The target was YuxK, a DCC family thiol-disulfide oxidoreductase from Alphaproteobacteria. Its binding site was a largely helical surface of aliphatic and aromatic side chains, with several polar and charged residues and an arginine-rich loop.

Target sequence: MTHDNAVTAYFDGLCPICVHEMAHYAQAAPALIQLHDCNGEIPDDIDRDSALASLHVRLPDGAIVDGWLAFIAIWERMPGRHWRWLAALTRPAPIRIPLNRIYLWLAPYRPRRNCRDGVCATDRR

Starting minibinder, 63 residues: SDEDKELIREFGEKMMEVATKGAEAFEKEAIENGMSGEEARLIAKLYVAIFYIHYVLIFIDNN

Predicted starting complex, target first:
């Protein structure tokens, strides 16, 4: 048996909200959900600015999904029926696309740590 | 940490504000494009509920 259904989530490790959410997923499904901080080295086929603006997930076949589709990929792998229902409910494009627009609209409001000379502050808008 | 908890609460409030305004914008546009007011309102409520449920599952969950 293999973990051929595993995904990798590319997320902003300087965003405390993002870190908290991704840690929850990886702790609940460690065999299926792996984490990669986009502030370090990232694959050539992922744009860093895009990955910092929205969640990116690499699927088992190597394809990249982003935004709400990336969350759906994670939720389909989470234990518990409520995550599966959330993924299924939001998968159809007429529901997913407006939700994705709202998700993207939230990007500037996510706090990010800004570290300089060993001093860190959280940038809020 | 306590700072992280405060940031999560503040973001949750902003998220619900943005989701509410975004759902209202989509409701108005849907009505202008011919959707019934009842259907448009139900869909707008669904968008808000989805963001709330997600917030609860990630940031409040697990009691």

All structures and binding outcomes were computed, not measured. The binder met the site with two helices, and each mutant was built on and compared with the current lead, the best design up to that point.

## Mutant 1: F11W

Binder F11, in helix 1, lay against target I17, Y109 and R110. With tryptophan there, the design ranked better and became the current lead. W11 kept those partners and also reached target L106, so the larger ring probably buried more nonpolar surface, although binder I8 loosened from target I17.

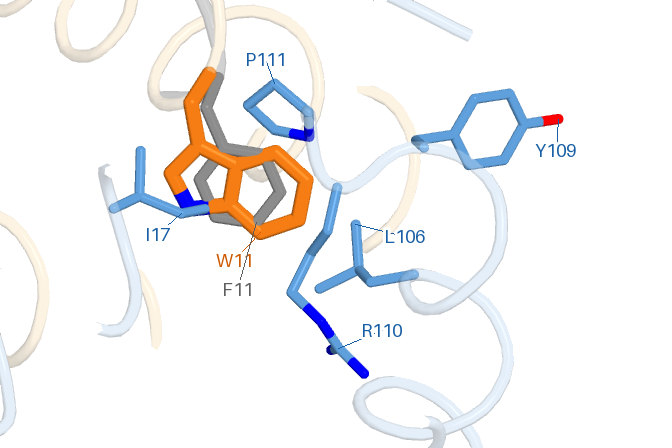
F11W near target I17, L106, Y109 and R110, with the old side chain gray, the new one orange and target residues blue. The close-ups each come from a single predicted structure, whose polar contacts are dashed; the text follows the consensus of the predictions, so the two can differ.

## Mutant 2: V18Y/A19K/H54L

In helix 1, V18 contacted target W105, L106 and Y109, while A19 grazed target I102. In helix 2, H54 hydrogen-bonded to target E21 and Y25 and rested on W75. The calculation strongly disfavored this mutant and gave no reliable binding geometry. Leucine cannot make those hydrogen bonds, but crowding by tyrosine or lysine could also have contributed.

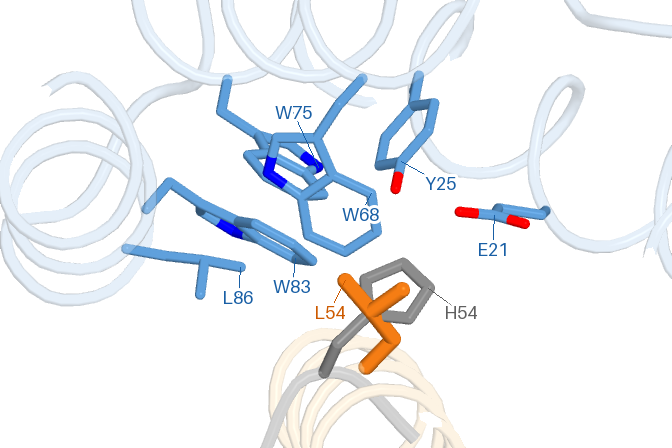
H54L among target E21, Y25, W68 and W75.

## Mutant 3: G22A/L57Y/I58L

G22 in helix 1 lightly touched target I102 and W105. In helix 2, L57 met target H82 and W83, and I58 met target E21, H24, Y25 and W83. The mutant ranked far worse and could not be placed with confidence. Added bulk at binder position 22 or 57 was a possible cause.

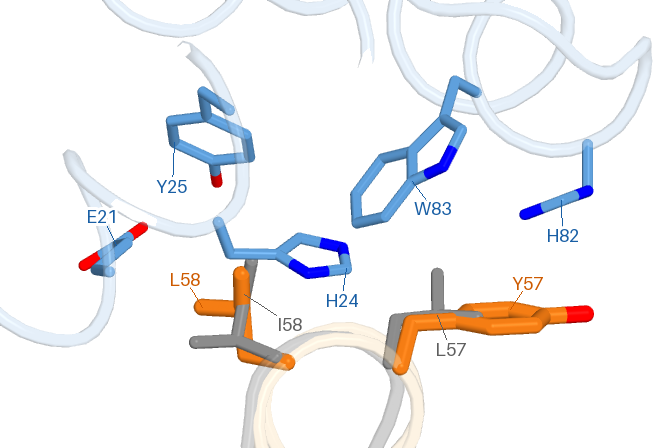
I58L and L57Y beside target E21, H24, Y25, H82 and W83.

## Mutant 4: V18S

Serine replaced binder V18, which sat against target W105, L106 and Y109. This substitution was predicted to destabilize the complex severely. No dependable pose emerged, suggesting that this hydrophobic patch needed nonpolar cover that a small hydroxyl side chain could not supply.

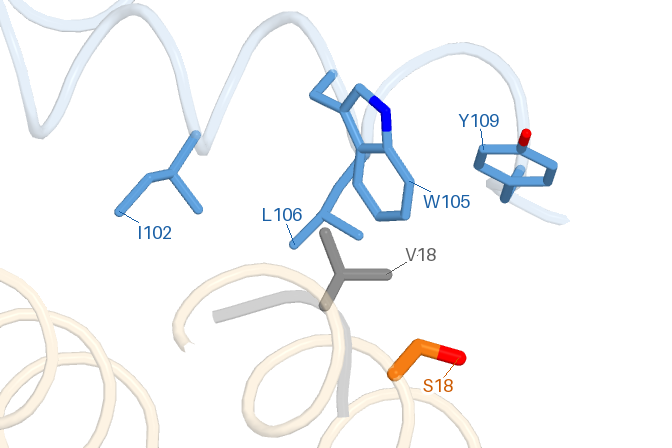
V18S facing target I102, W105, L106 and Y109.

## Mutant 5: L7W/G22L/F59W

L7 in helix 1 contacted target P16, P111, T122 and R124, and binder G22 skirted target I102 and W105. F59 in helix 2 covered target I17 and H20. Enlarging all three gave much weaker predicted binding, with an uncertain pose. Steric crowding was plausible, but could not be assigned to one position.

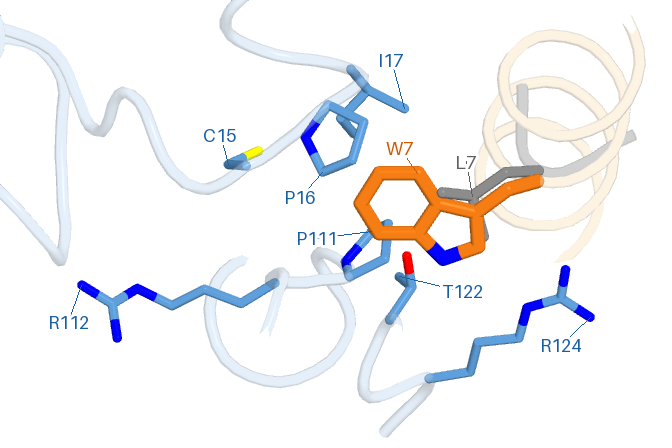
L7W, laid onto the earlier design's pose, near target P16, P111, T122 and R124.

## Mutant 6: I8M

In the current lead, I8 of helix 1 only brushed target I17 and H20. Methionine left the ranking about the same and was not kept. It packed against both residues, but the gain may have been offset by losses elsewhere, including the hydrogen bond from binder H54 to target Y25.

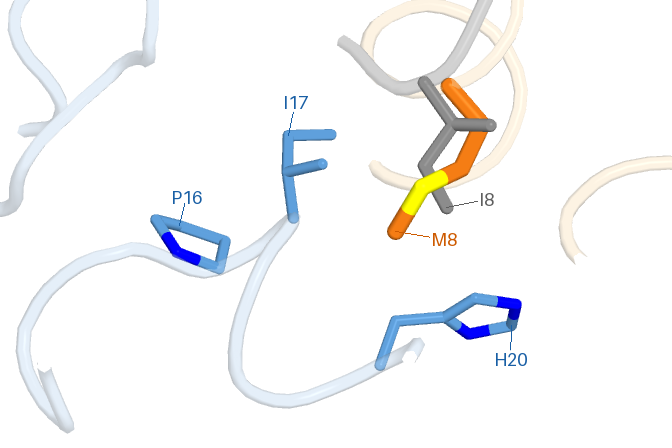
I8M beside target P16, I17 and H20.

## Mutant 7: D4M/I58V/D61L

Neither D4 in helix 1 nor D61 in helix 2 had a persistent partner in the current lead, whereas binder I58 touched target E21, H24, Y25 and W83. The calculation favored the combination, and all three substitutions were carried forward. M4 lay across target P16, I17 and H20, V58 gave up target H24, and L61 remained unengaged. The new methionine packing was a plausible source of the gain, although no mutant isolated it.

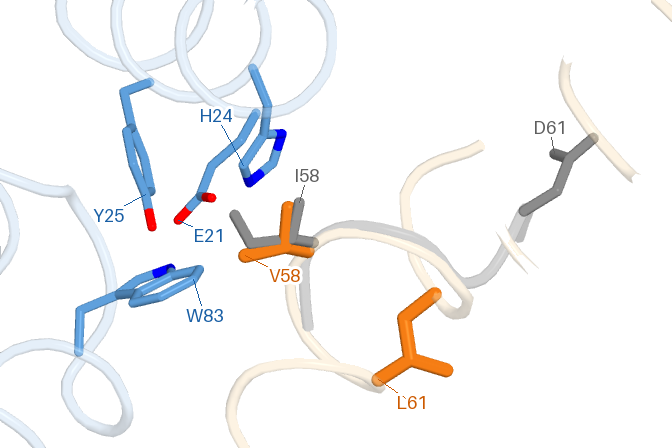
I58V and D61L with target E21, H24, Y25 and W83.

## Mutant 8: I8Q/A23I/N63Q

Binder I8 and the terminal N63 made glancing contact with target H20, as A23 in helix 1 did with target I102. The mutant ranked far worse. I23 packed against target I102 and the glutamines gained nothing, while binder H54 and V58 lost target Y25, and binder F51 lost target Y103. The bulkier I23 may have shifted helix 2, but its separate effect was unknown.

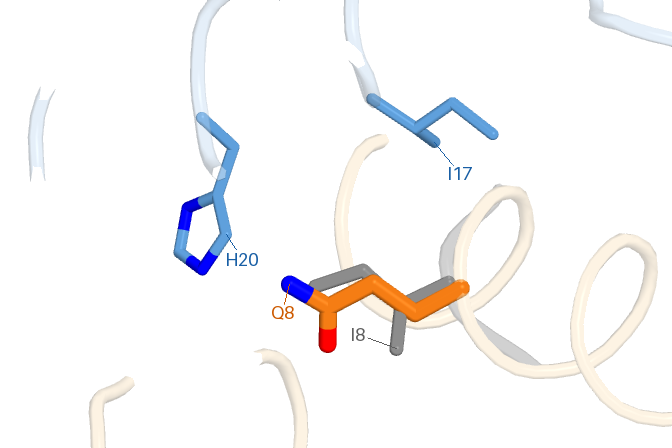
I8Q next to target I17 and H20.

## Mutant 9: M4F/M15V/A19I

Along helix 1, M4 covered target P16, I17 and H20, M15 met target L106, and A19 grazed target I102. The mutant was predicted to bind much more weakly. F4 lost target I17, V15 retained target L106, and I19 pressed on target I102. Contacts elsewhere were both gained and lost, leaving the size of the decline unexplained.

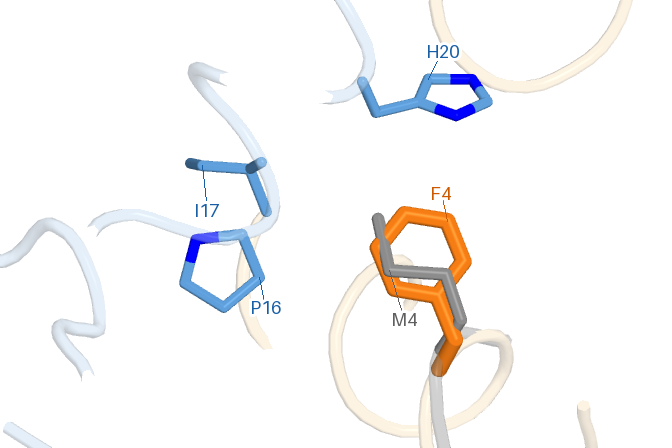
M4F against target P16, I17 and H20.

## Mutant 10: N63Q

Binder N63, which scarcely reached target H20, was changed to glutamine alone. The ranking was essentially unchanged, and the current lead stood. Q63 had no lasting contact, so the decline in mutant 8 probably involved I8Q, A23I or both.

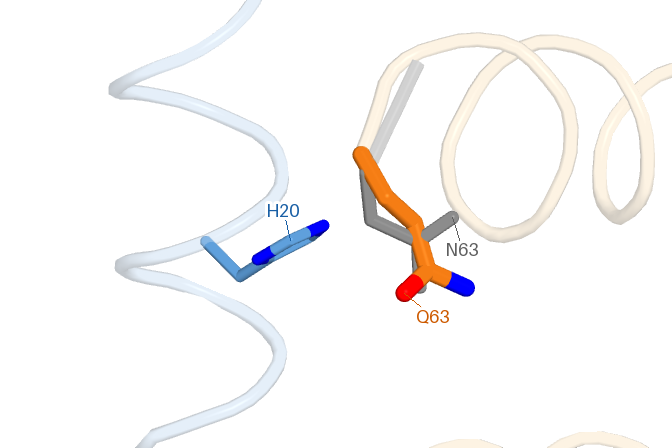
N63Q near target H20.

## Mutant 11: Y47L

Y47 in helix 2 hydrogen-bonded to the backbone of target P94 and contacted I95, P98 and L99. Leucine was predicted to stabilize the complex, and this mutant became the current lead. L47 sat among target P98, L99 and I102, and binder F51 regained target L106. A closer aliphatic fit apparently outweighed the lost hydrogen bond.

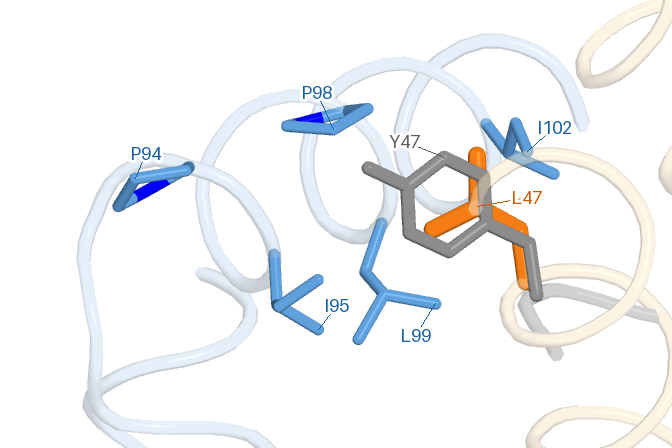
Y47L among target P94, I95, P98, L99 and I102.

## Mutant 12: M15V

Valine replaced binder M15, a partner of target L106. The calculation showed no real preference, so methionine stayed. V15 still reached target L106, suggesting that a shorter nonpolar side chain sufficed and pointing to M4F or A19I in the decline of mutant 9.

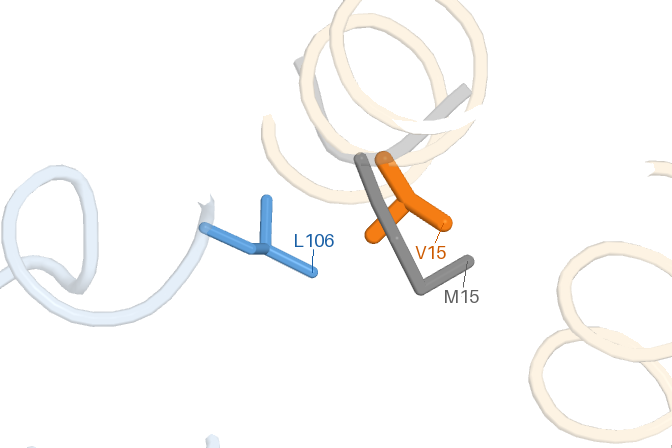
M15V beside target L106.

## Mutant 13: L47V

Binder L47, in contact with target P98, L99 and I102, was shortened to valine. The mutant ranked about level with the current lead and was not adopted. V47 lost target I102, but neighboring binder L46 picked up target L89, perhaps in compensation.

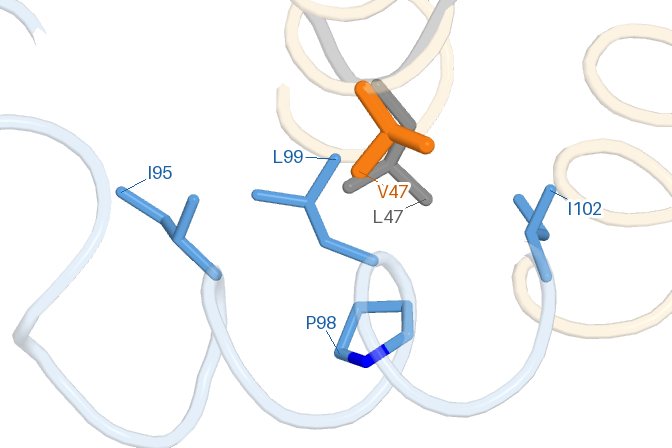
L47V with target I95, P98, L99 and I102.

## Mutant 14: I8Y

Tyrosine replaced binder I8, which only skimmed target H20. Predicted binding hardly changed, and isoleucine was retained. Y8 packed against target I17 and H20 and hydrogen-bonded to the latter, but binder M4 lost that histidine. The two binder positions may have competed for one surface.

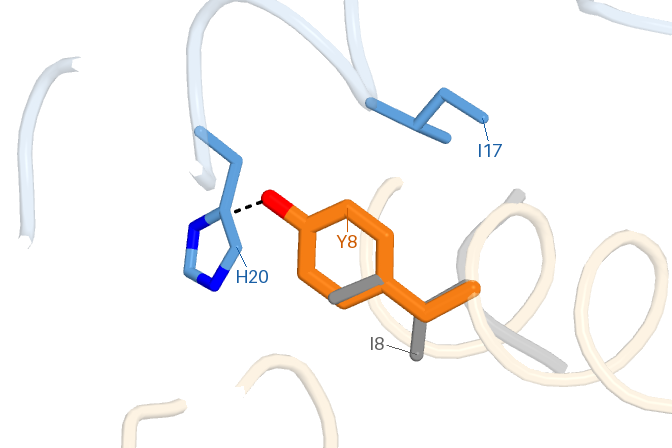
I8Y facing target I17 and H20.

## Mutant 15: A25E/F26Y/A44G

In helix 1, A25 lay at the edge of target W105 and F26 rested on target P98; A44 in helix 2 had no stable target partner. The set was neither favored nor disfavored, and was not kept. E25 packed against target W105 and Y26 preserved the proline contact, consistent with an interface rim tolerant of polar groups.

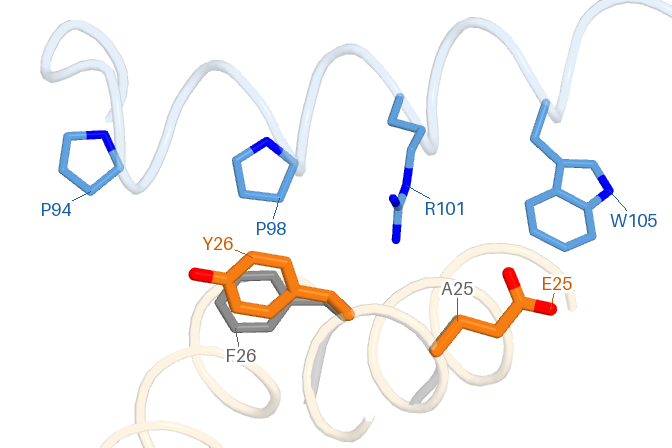
F26Y and A25E near target P94, P98, R101 and W105.

## Mutant 16: L7Y/G22L/L47K

Binder L7 contacted target P16, P111 and R124, binder G22 brushed target I102 and W105, and binder L47 met target P98, L99 and I102. This combination was strongly disfavored, and its pose was unreliable. Lysine may have put charge on a nonpolar patch, although the mutant also shared enlargement at positions 7 and 22 with mutant 5.

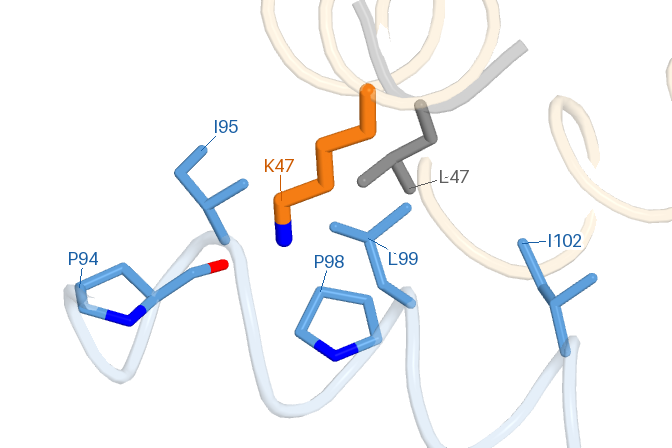
L47K, laid onto the earlier design's pose, near target I95, P98, L99 and I102.

## Mutant 17: V58H

Histidine replaced binder V58, which nestled against target E21, Y25 and W83. The mutant ranked worse. H58 hydrogen-bonded to the backbone of target E21 and touched H24 and Y25, but lost W83, while binder F51 lost target L106. The polar contact seemingly did not repay the lost hydrophobic packing.

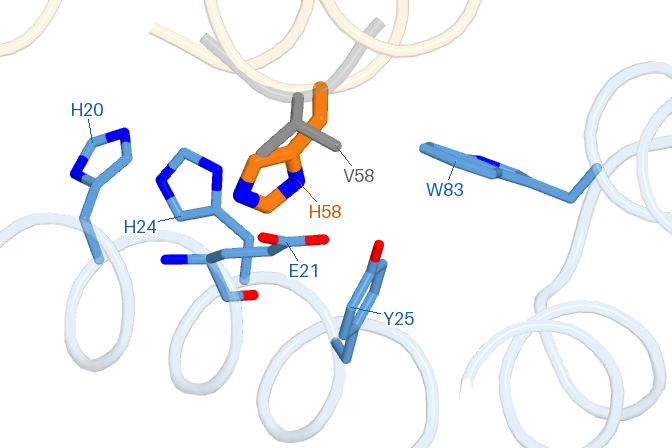
V58H among target E21, H24, Y25 and W83.

## The final design and the target's preferences

Mutant 11 was the best design overall. Carrying D4M/F11W/Y47L/I58V/D61L, it ranked far better than the start and had a confidently predicted interface.

Final sequence: SDEMKELIREWGEKMMEVATKGAEAFEKEAIENGMSGEEARLIAKLLVAIFYIHYVLVFILNN

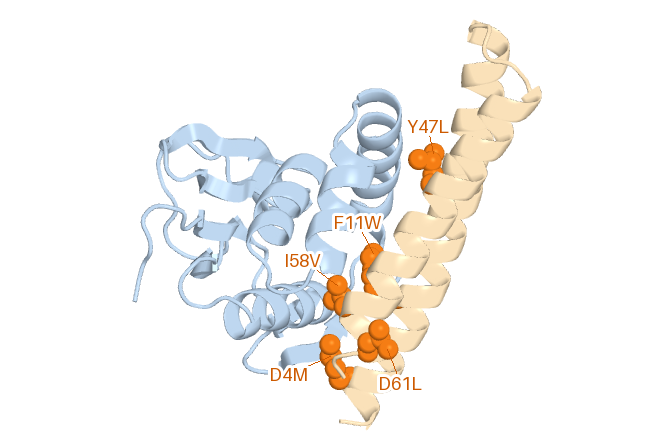
The final complex, with the target pale blue, the binder pale orange and side chains that differ from the start as orange spheres.

On helix 1, the predictions favored a hydrophobic face: a large aromatic at position 11 against target I17, L106 and Y109, and valine at 18 against target W105, L106 and Y109. Binder M4, L7 and either methionine or valine at 15 extended this face, flanked by salt bridges from binder E10 and E29 to target R124 and R101, respectively.

On helix 2, they favored leucine or valine at 47 against target P98 and L99, and valine over histidine at 58 beside target W83. Binder I50, F51, L57 and F59 supplied further nonpolar packing, while H54 provided hydrogen bonds to target E21 and Y25.

The predictions argued most directly against serine at 18 and histidine at 58. Combinations that enlarged the small binder residues at 19, 22 or 23 were all strongly disfavored, including those that removed H54 or put charge at 47, although none of these changes was tested alone. Extra contacts at 8 or 25 brought no predicted benefit.